# A nanobody against a helical face of a Photorhabdus hydrolase

A phenylalanine on a loop beside a group of helices marks this site on a putative hydrolase from Photorhabdus. Together with neighboring aromatic and aliphatic residues it forms a hydrophobic surface, interrupted by serines that offer hydrogen bonds. Every structure and outcome described here came from computational prediction, not from experiment.

The target, possibly a single domain of the protein, was: MYRWYLEAKIVQDADRLDALGAIGIARCIQVGMTFNSQLYSEIDPFCVDRIPDDKMYIVDHFYTKLFQLPETMLTEAGKNEASKRVLYMSGYLAQLNSEIQ

The starting nanobody was: QVQLQESGGGLVQAGGSLRLSCTYSGQTVGFYDTGWFRQAPGKERETVATIVAFTRYTQYADAVKGRFTISRDNAKDTVYLEMNSLKPEDTAVYYCASGEAGSEPEEYDNWGQGTQVTVSS

Residues are numbered sequentially along each chain, not by an antibody scheme. In the starting model, the binder's CDR2 reached from the loop phenylalanine, target F46, across to the helix bearing target S83, L87 and S90. Each candidate was made from the best design so far, the baseline, and compared with it.

## CDR2 and its surroundings

The first candidate was V52W, at a CDR2 valine that rested against target L87. The predicted effect was strongly negative, and the model could no longer place the binder reliably. An indole is probably too bulky for a space that accommodated valine.

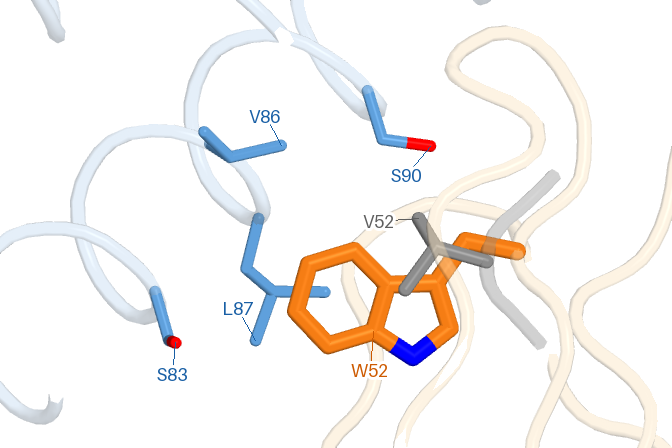
V52W near target S83, V86, L87 and S90, with the old side chain in gray, the new one in orange and target residues in blue. The close-ups each come from a single predicted structure, whose polar contacts are dashed; some don't hold up in repeat predictions, and the text doesn't count them.

In D33F+T55S, the CDR1 aspartate had grazed target L87 and S90, while the CDR2 threonine had lain against F67, V86 and S90. This pair was computed to be highly unfavorable, with no dependable pose. Crowding by the new ring or loss of the threonine methyl could have been responsible, but the two could not be separated.

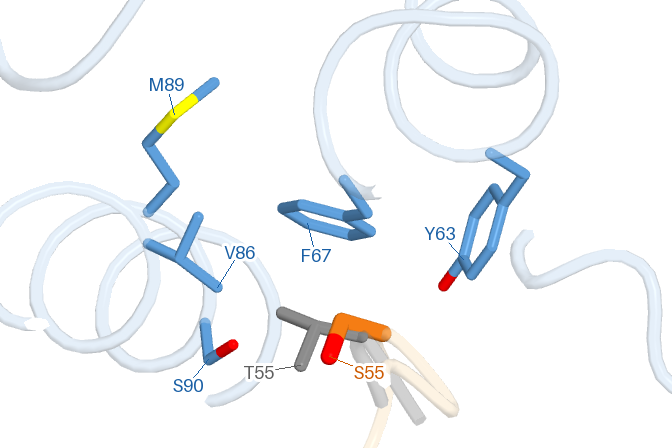
T55S beside target Y63, F67, V86, M89 and S90.

F54S replaced a CDR2 ring nestled among target F46, L93, A94 and N97, at a position whose backbone hydrogen-bonded to Y63. The modelled interface deteriorated sharply, and the binding mode became uncertain. Serine presumably left that largely hydrophobic patch unfilled.

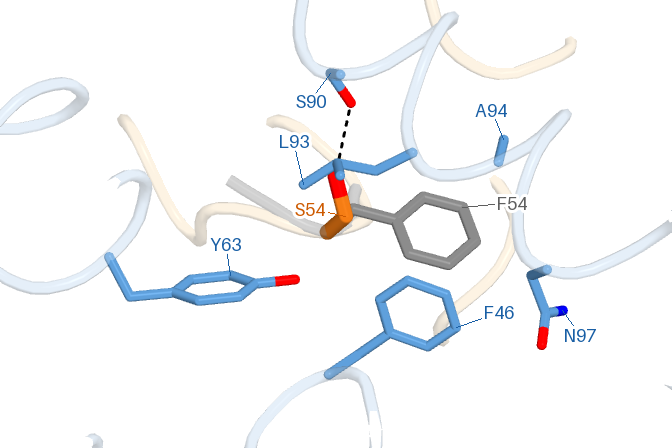
F54S among target F46, Y63, S90, L93, A94 and N97.

F54S+R56W combined that mutation with replacement of an arginine that hydrogen-bonded to the target backbone at F46 and C47 and leaned on Y63. The candidate was expected to be a much weaker binder, and it too lacked a reliable pose. Tryptophan did not rescue F54S, and its own effect remained unknown.

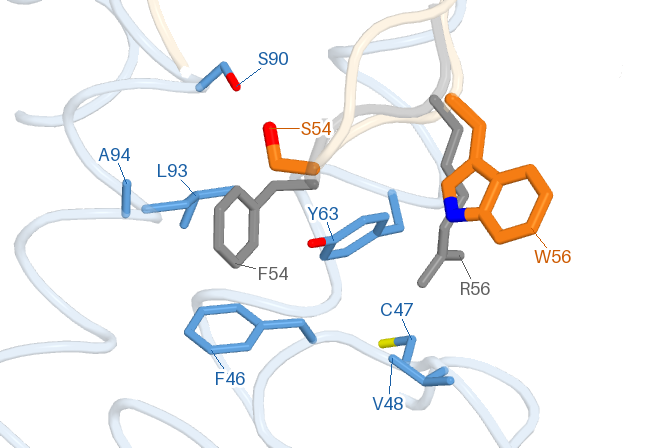
F54S+R56W laid onto the earlier design's pose, near target F46, C47, V48, Y63, S90, L93 and A94.

## CDR3 and CDR1 at the margin

D109K reversed the charge of a CDR3 residue that had no persistent contact with the target. The predicted effect was positive, and this became the baseline. The lysine also stayed clear of the target, while binder T55 lost its contacts with V86 and S90, and R56 lost its hydrogen bond to F46. Those changes did not explain the gain, which may have come from overall charge or CDR3 conformation.

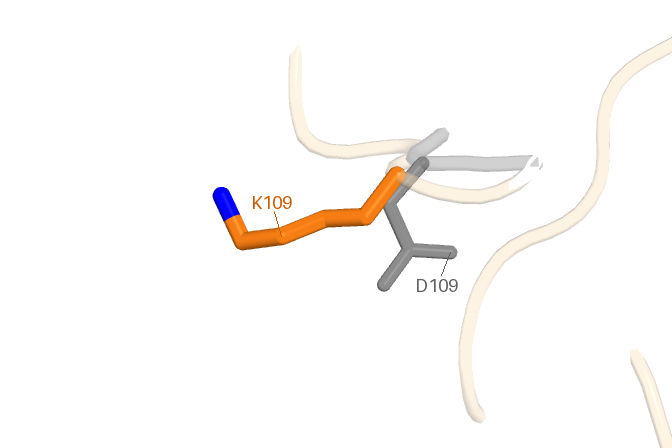
D109K, with no target residue close enough to be drawn.

G99A added a methyl at another CDR3 position away from the target. The modelled interface improved, and the mutation was kept. Alanine made no steady contact itself, but binder F31 now met target N97, and T55 regained S90. Replacing a flexible glycine may have steadied the loop and its neighbors.

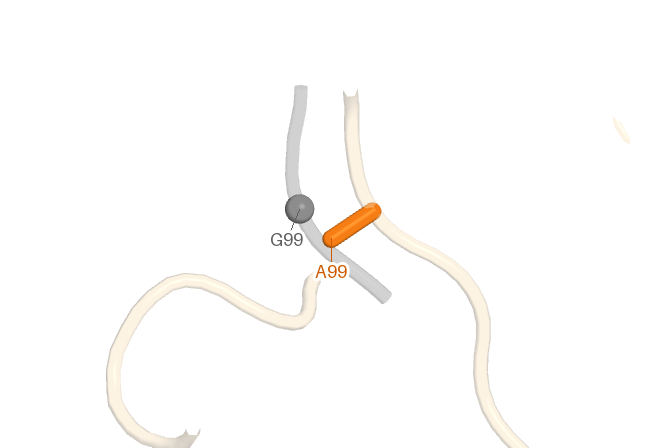
G99A, which has no target residue near enough to show.

D33S+S103T changed the aspartate that skimmed target S90 and a CDR3 serine with no lasting target contact. The combination was computed to be favorable, and both mutations were carried forward. S33 stood off the target, and T103 lightly brushed L87. Removing a carboxylate from the edge of the interface might have eased desolvation, though this candidate alone could not apportion the credit.

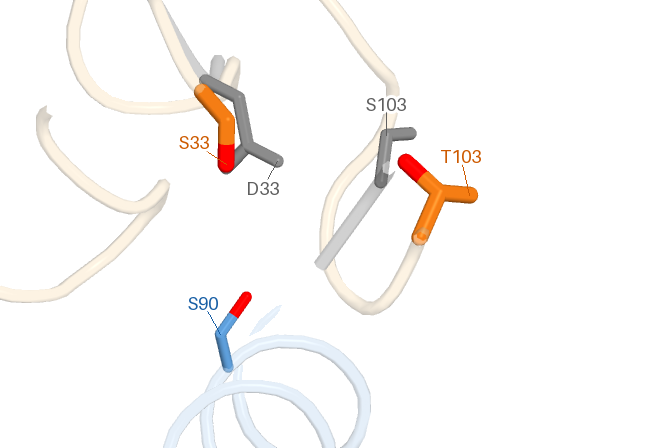
D33S+S103T, shown with target S90.

## Along the target helices

T55G removed the binder side chain lying against target F67 and S90. The result was expected to be a weaker binder and was set aside. Glycine only grazed Y63 and F67, and binder V52 lost its contact with L87, suggesting that threonine both filled space and helped hold CDR2 in position.

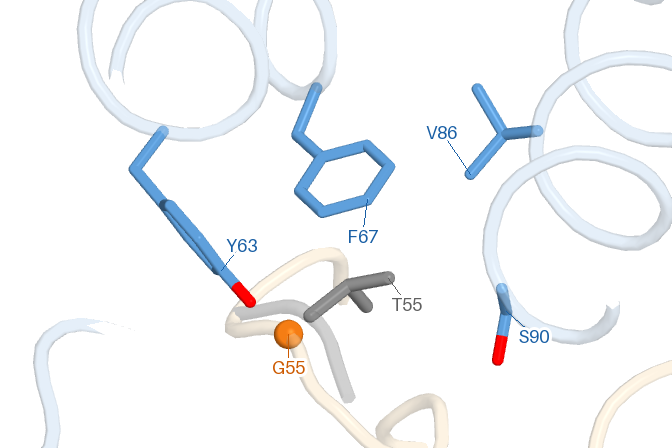
T55G near target Y63, F67, V86 and S90.

S33P+K109D put proline into CDR1 and restored the CDR3 aspartate, at positions that both lacked steady target contacts. The predicted effect was large and negative. Neither new residue engaged the target, although binder F31 gained F46 and V48, and T103 settled against L87. Undoing the earlier charge reversal probably cost something and proline may have distorted CDR1, but their shares were unresolved.

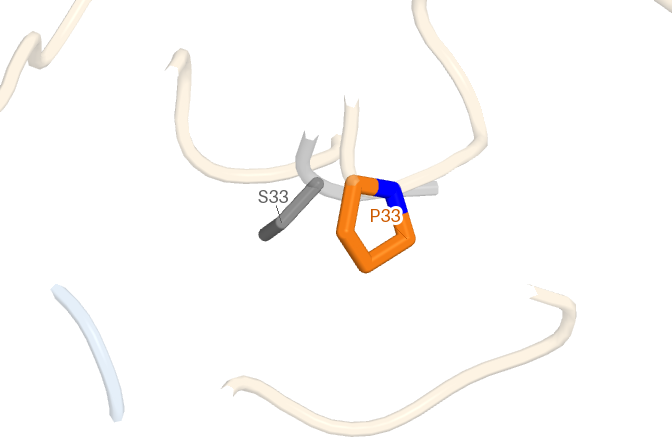
S33P, with no target residue within drawing range.

A101D introduced a charge where a CDR3 alanine had lightly touched target S90, G91 and A94. It was computed to be unfavorable. The aspartate made no stable contact, and binder R56 lost its hydrogen bond to C47, while binder T28, F31 and T55 picked up V48, F46 and V86, respectively. That stretch of helix offers no positive partner, so a carboxylate probably fitted poorly.

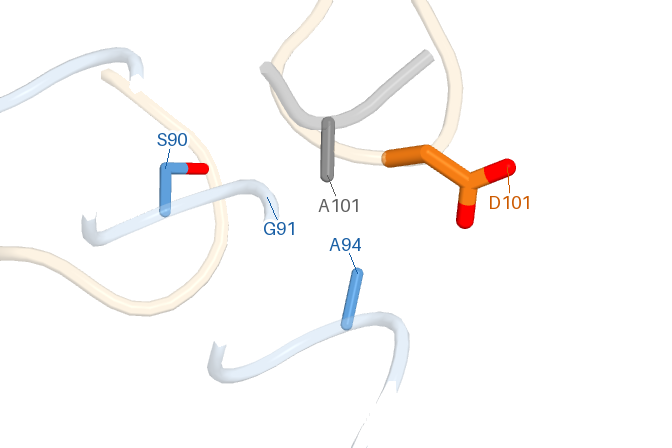
A101D opposite target S90, G91 and A94.

Y57G removed a CDR2 tyrosine that covered target P70, S83 and V86 and hydrogen-bonded to S83. The modelled interface deteriorated severely. Glycine lost hold of the target, binder V52 parted from L87, and R56 lost its bond to C47. New contacts from binder F31 to F46 and T55 to V86 did not compensate. The tyrosine likely anchored this end of the site through both nonpolar packing and hydrogen bonding.

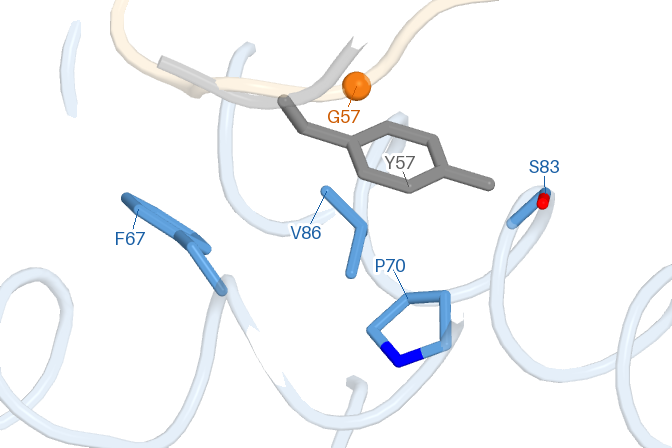
Y57G beside target F67, P70, S83 and V86.

## The rim near target N97 and L87

F31W enlarged the CDR1 aromatic that rested on target N97. The predicted effect was essentially neutral, so the baseline stood. Tryptophan made the same contact, as might be expected at an edge with room for either ring.

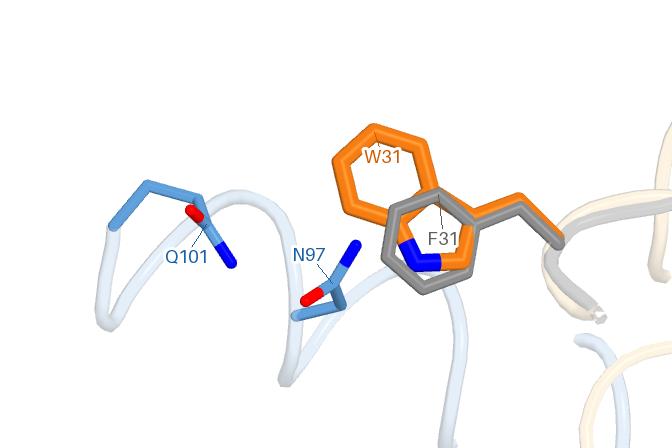
F31W next to target N97 and Q101.

T103S returned the CDR3 threonine that brushed target L87 to serine. The modelled interface was about as good as before, and threonine was retained. Serine made the same glancing contact. Since the methyl seemed dispensable, D33S was the likelier source of the earlier paired improvement.

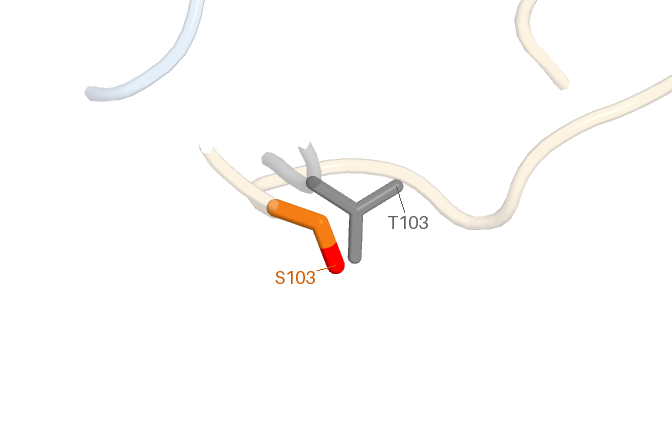
T103S, with no target residue close enough to appear.

## CDR2 from target S90 to the loop

F31W+A53P changed the ring against target N97 and the CDR2 alanine whose backbone hydrogen-bonded to S90. The pair was computed to be very unfavorable, and no trustworthy pose emerged. F31W alone had been neutral, which pointed to the proline. With no amide hydrogen and a restricted backbone, it may have disrupted the bond to S90 or the shape of the loop.

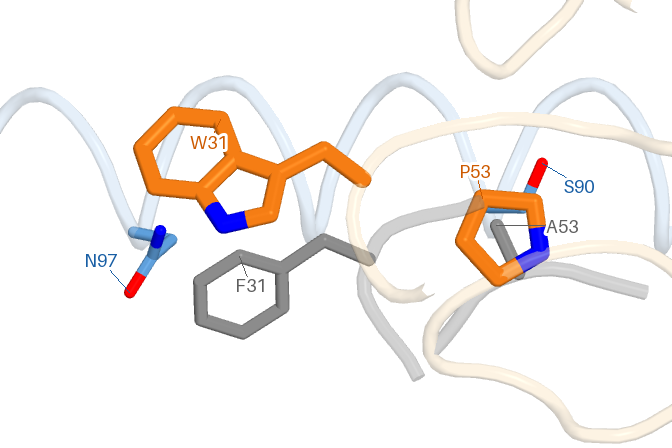
F31W+A53P with target S90 and N97.

V52A trimmed the binder valine in contact with target L87. This candidate was expected to be a far weaker binder. Alanine merely grazed S90, and framework N74 lost a contact it had with target V48, although binder R56 recovered its bond to F46. Taken with V52W, this suggested a close size requirement, with alanine too short and tryptophan too large.

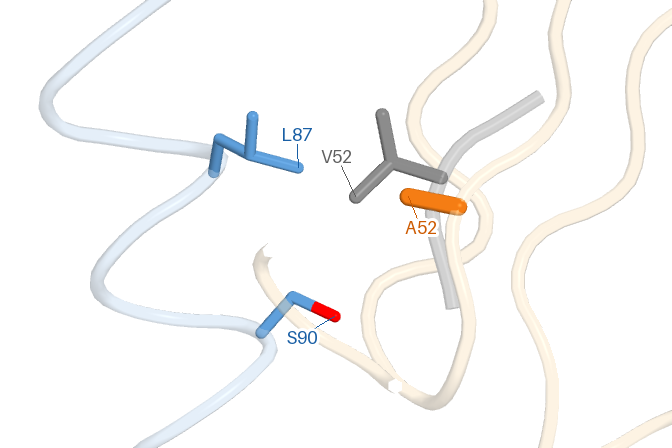
V52A facing target L87 and S90.

R56E reversed the charge of the binder residue hydrogen-bonded to the backbone of target C47. The predicted effect was negative. Glutamate found no steady partner, and binder Y57 lost its bond to S83. Arginine can donate a hydrogen bond to a backbone carbonyl whereas a carboxylate cannot, which plausibly accounted for the difference.

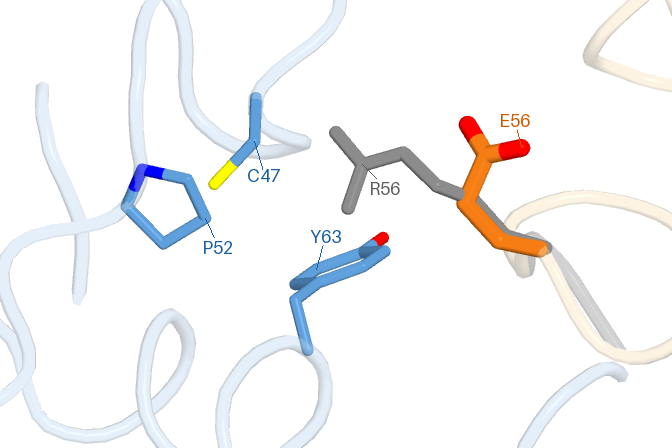
R56E near target C47, P52 and Y63.

T55V exchanged hydroxyl for methyl on the binder threonine lying against target F67 and S90. The modelled interface deteriorated markedly. Valine kept those contacts and added V86, but binder Y57 lost its hydrogen bond to S83. The packing did not explain so large a decline. Because valine has nearly the same shape, the threonine hydroxyl may have helped organize CDR2.

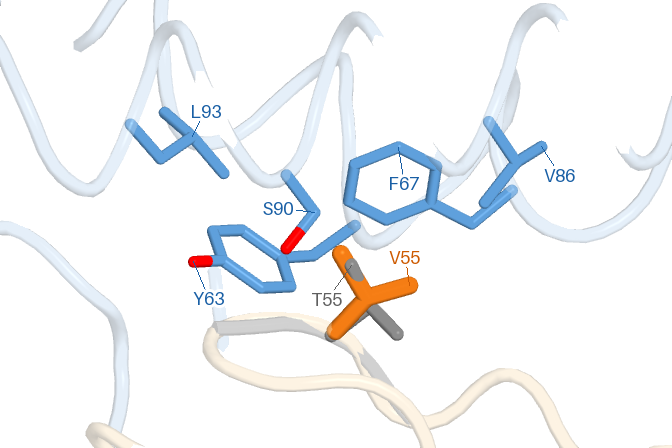
T55V among target Y63, F67, V86, S90 and L93.

## What the target wants from a binder

The best design carried D33S+G99A+S103T+D109K. It had a confidently modelled interface and was expected to be a much stronger binder than the starting nanobody.

Its sequence was: QVQLQESGGGLVQAGGSLRLSCTYSGQTVGFYSTGWFRQAPGKERETVATIVAFTRYTQYADAVKGRFTISRDNAKDTVYLEMNSLKPEDTAVYYCASAEAGTEPEEYKNWGQGTQVTVSS

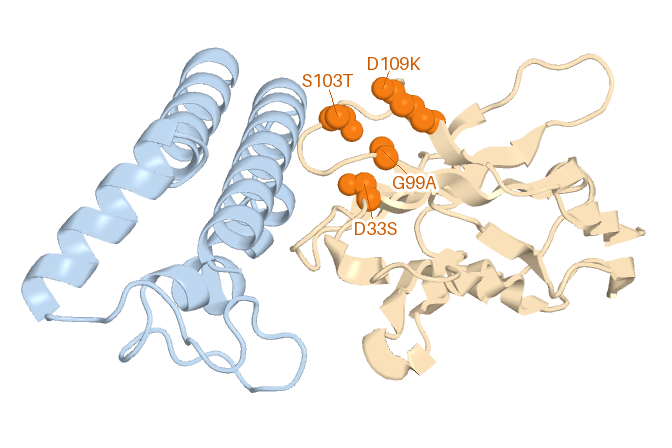
The final complex, with the target in pale blue, the binder in pale orange and side chains that differ from the start as orange spheres.

The predictions favor an interface carried by an intact CDR2. On the binder, that means a medium-sized hydrophobe at 52 against target L87, an alanine at 53 with its backbone bonded to S90, and an aromatic at 54 among F46, L93, A94 and N97. They also favor threonine at 55 against F67 and S90, a donor such as arginine at 56 for the C47 backbone, and tyrosine at 57 across P70, S83 and V86. Binder Q59, N74 and E104 contacted target S83, V48 and L87, respectively, but were never varied.

Around that core, the predictions favor serine at binder position 33, alanine at 99 and lysine at 109, although none steadily contacted the target. They tolerate phenylalanine or tryptophan at 31 and serine or threonine at 103. They argue against drastic size changes at 52, stripping the rings at 54 or 57, glycine or valine at 55, acidic residues at 56, 101 or 109, and probably proline at 53.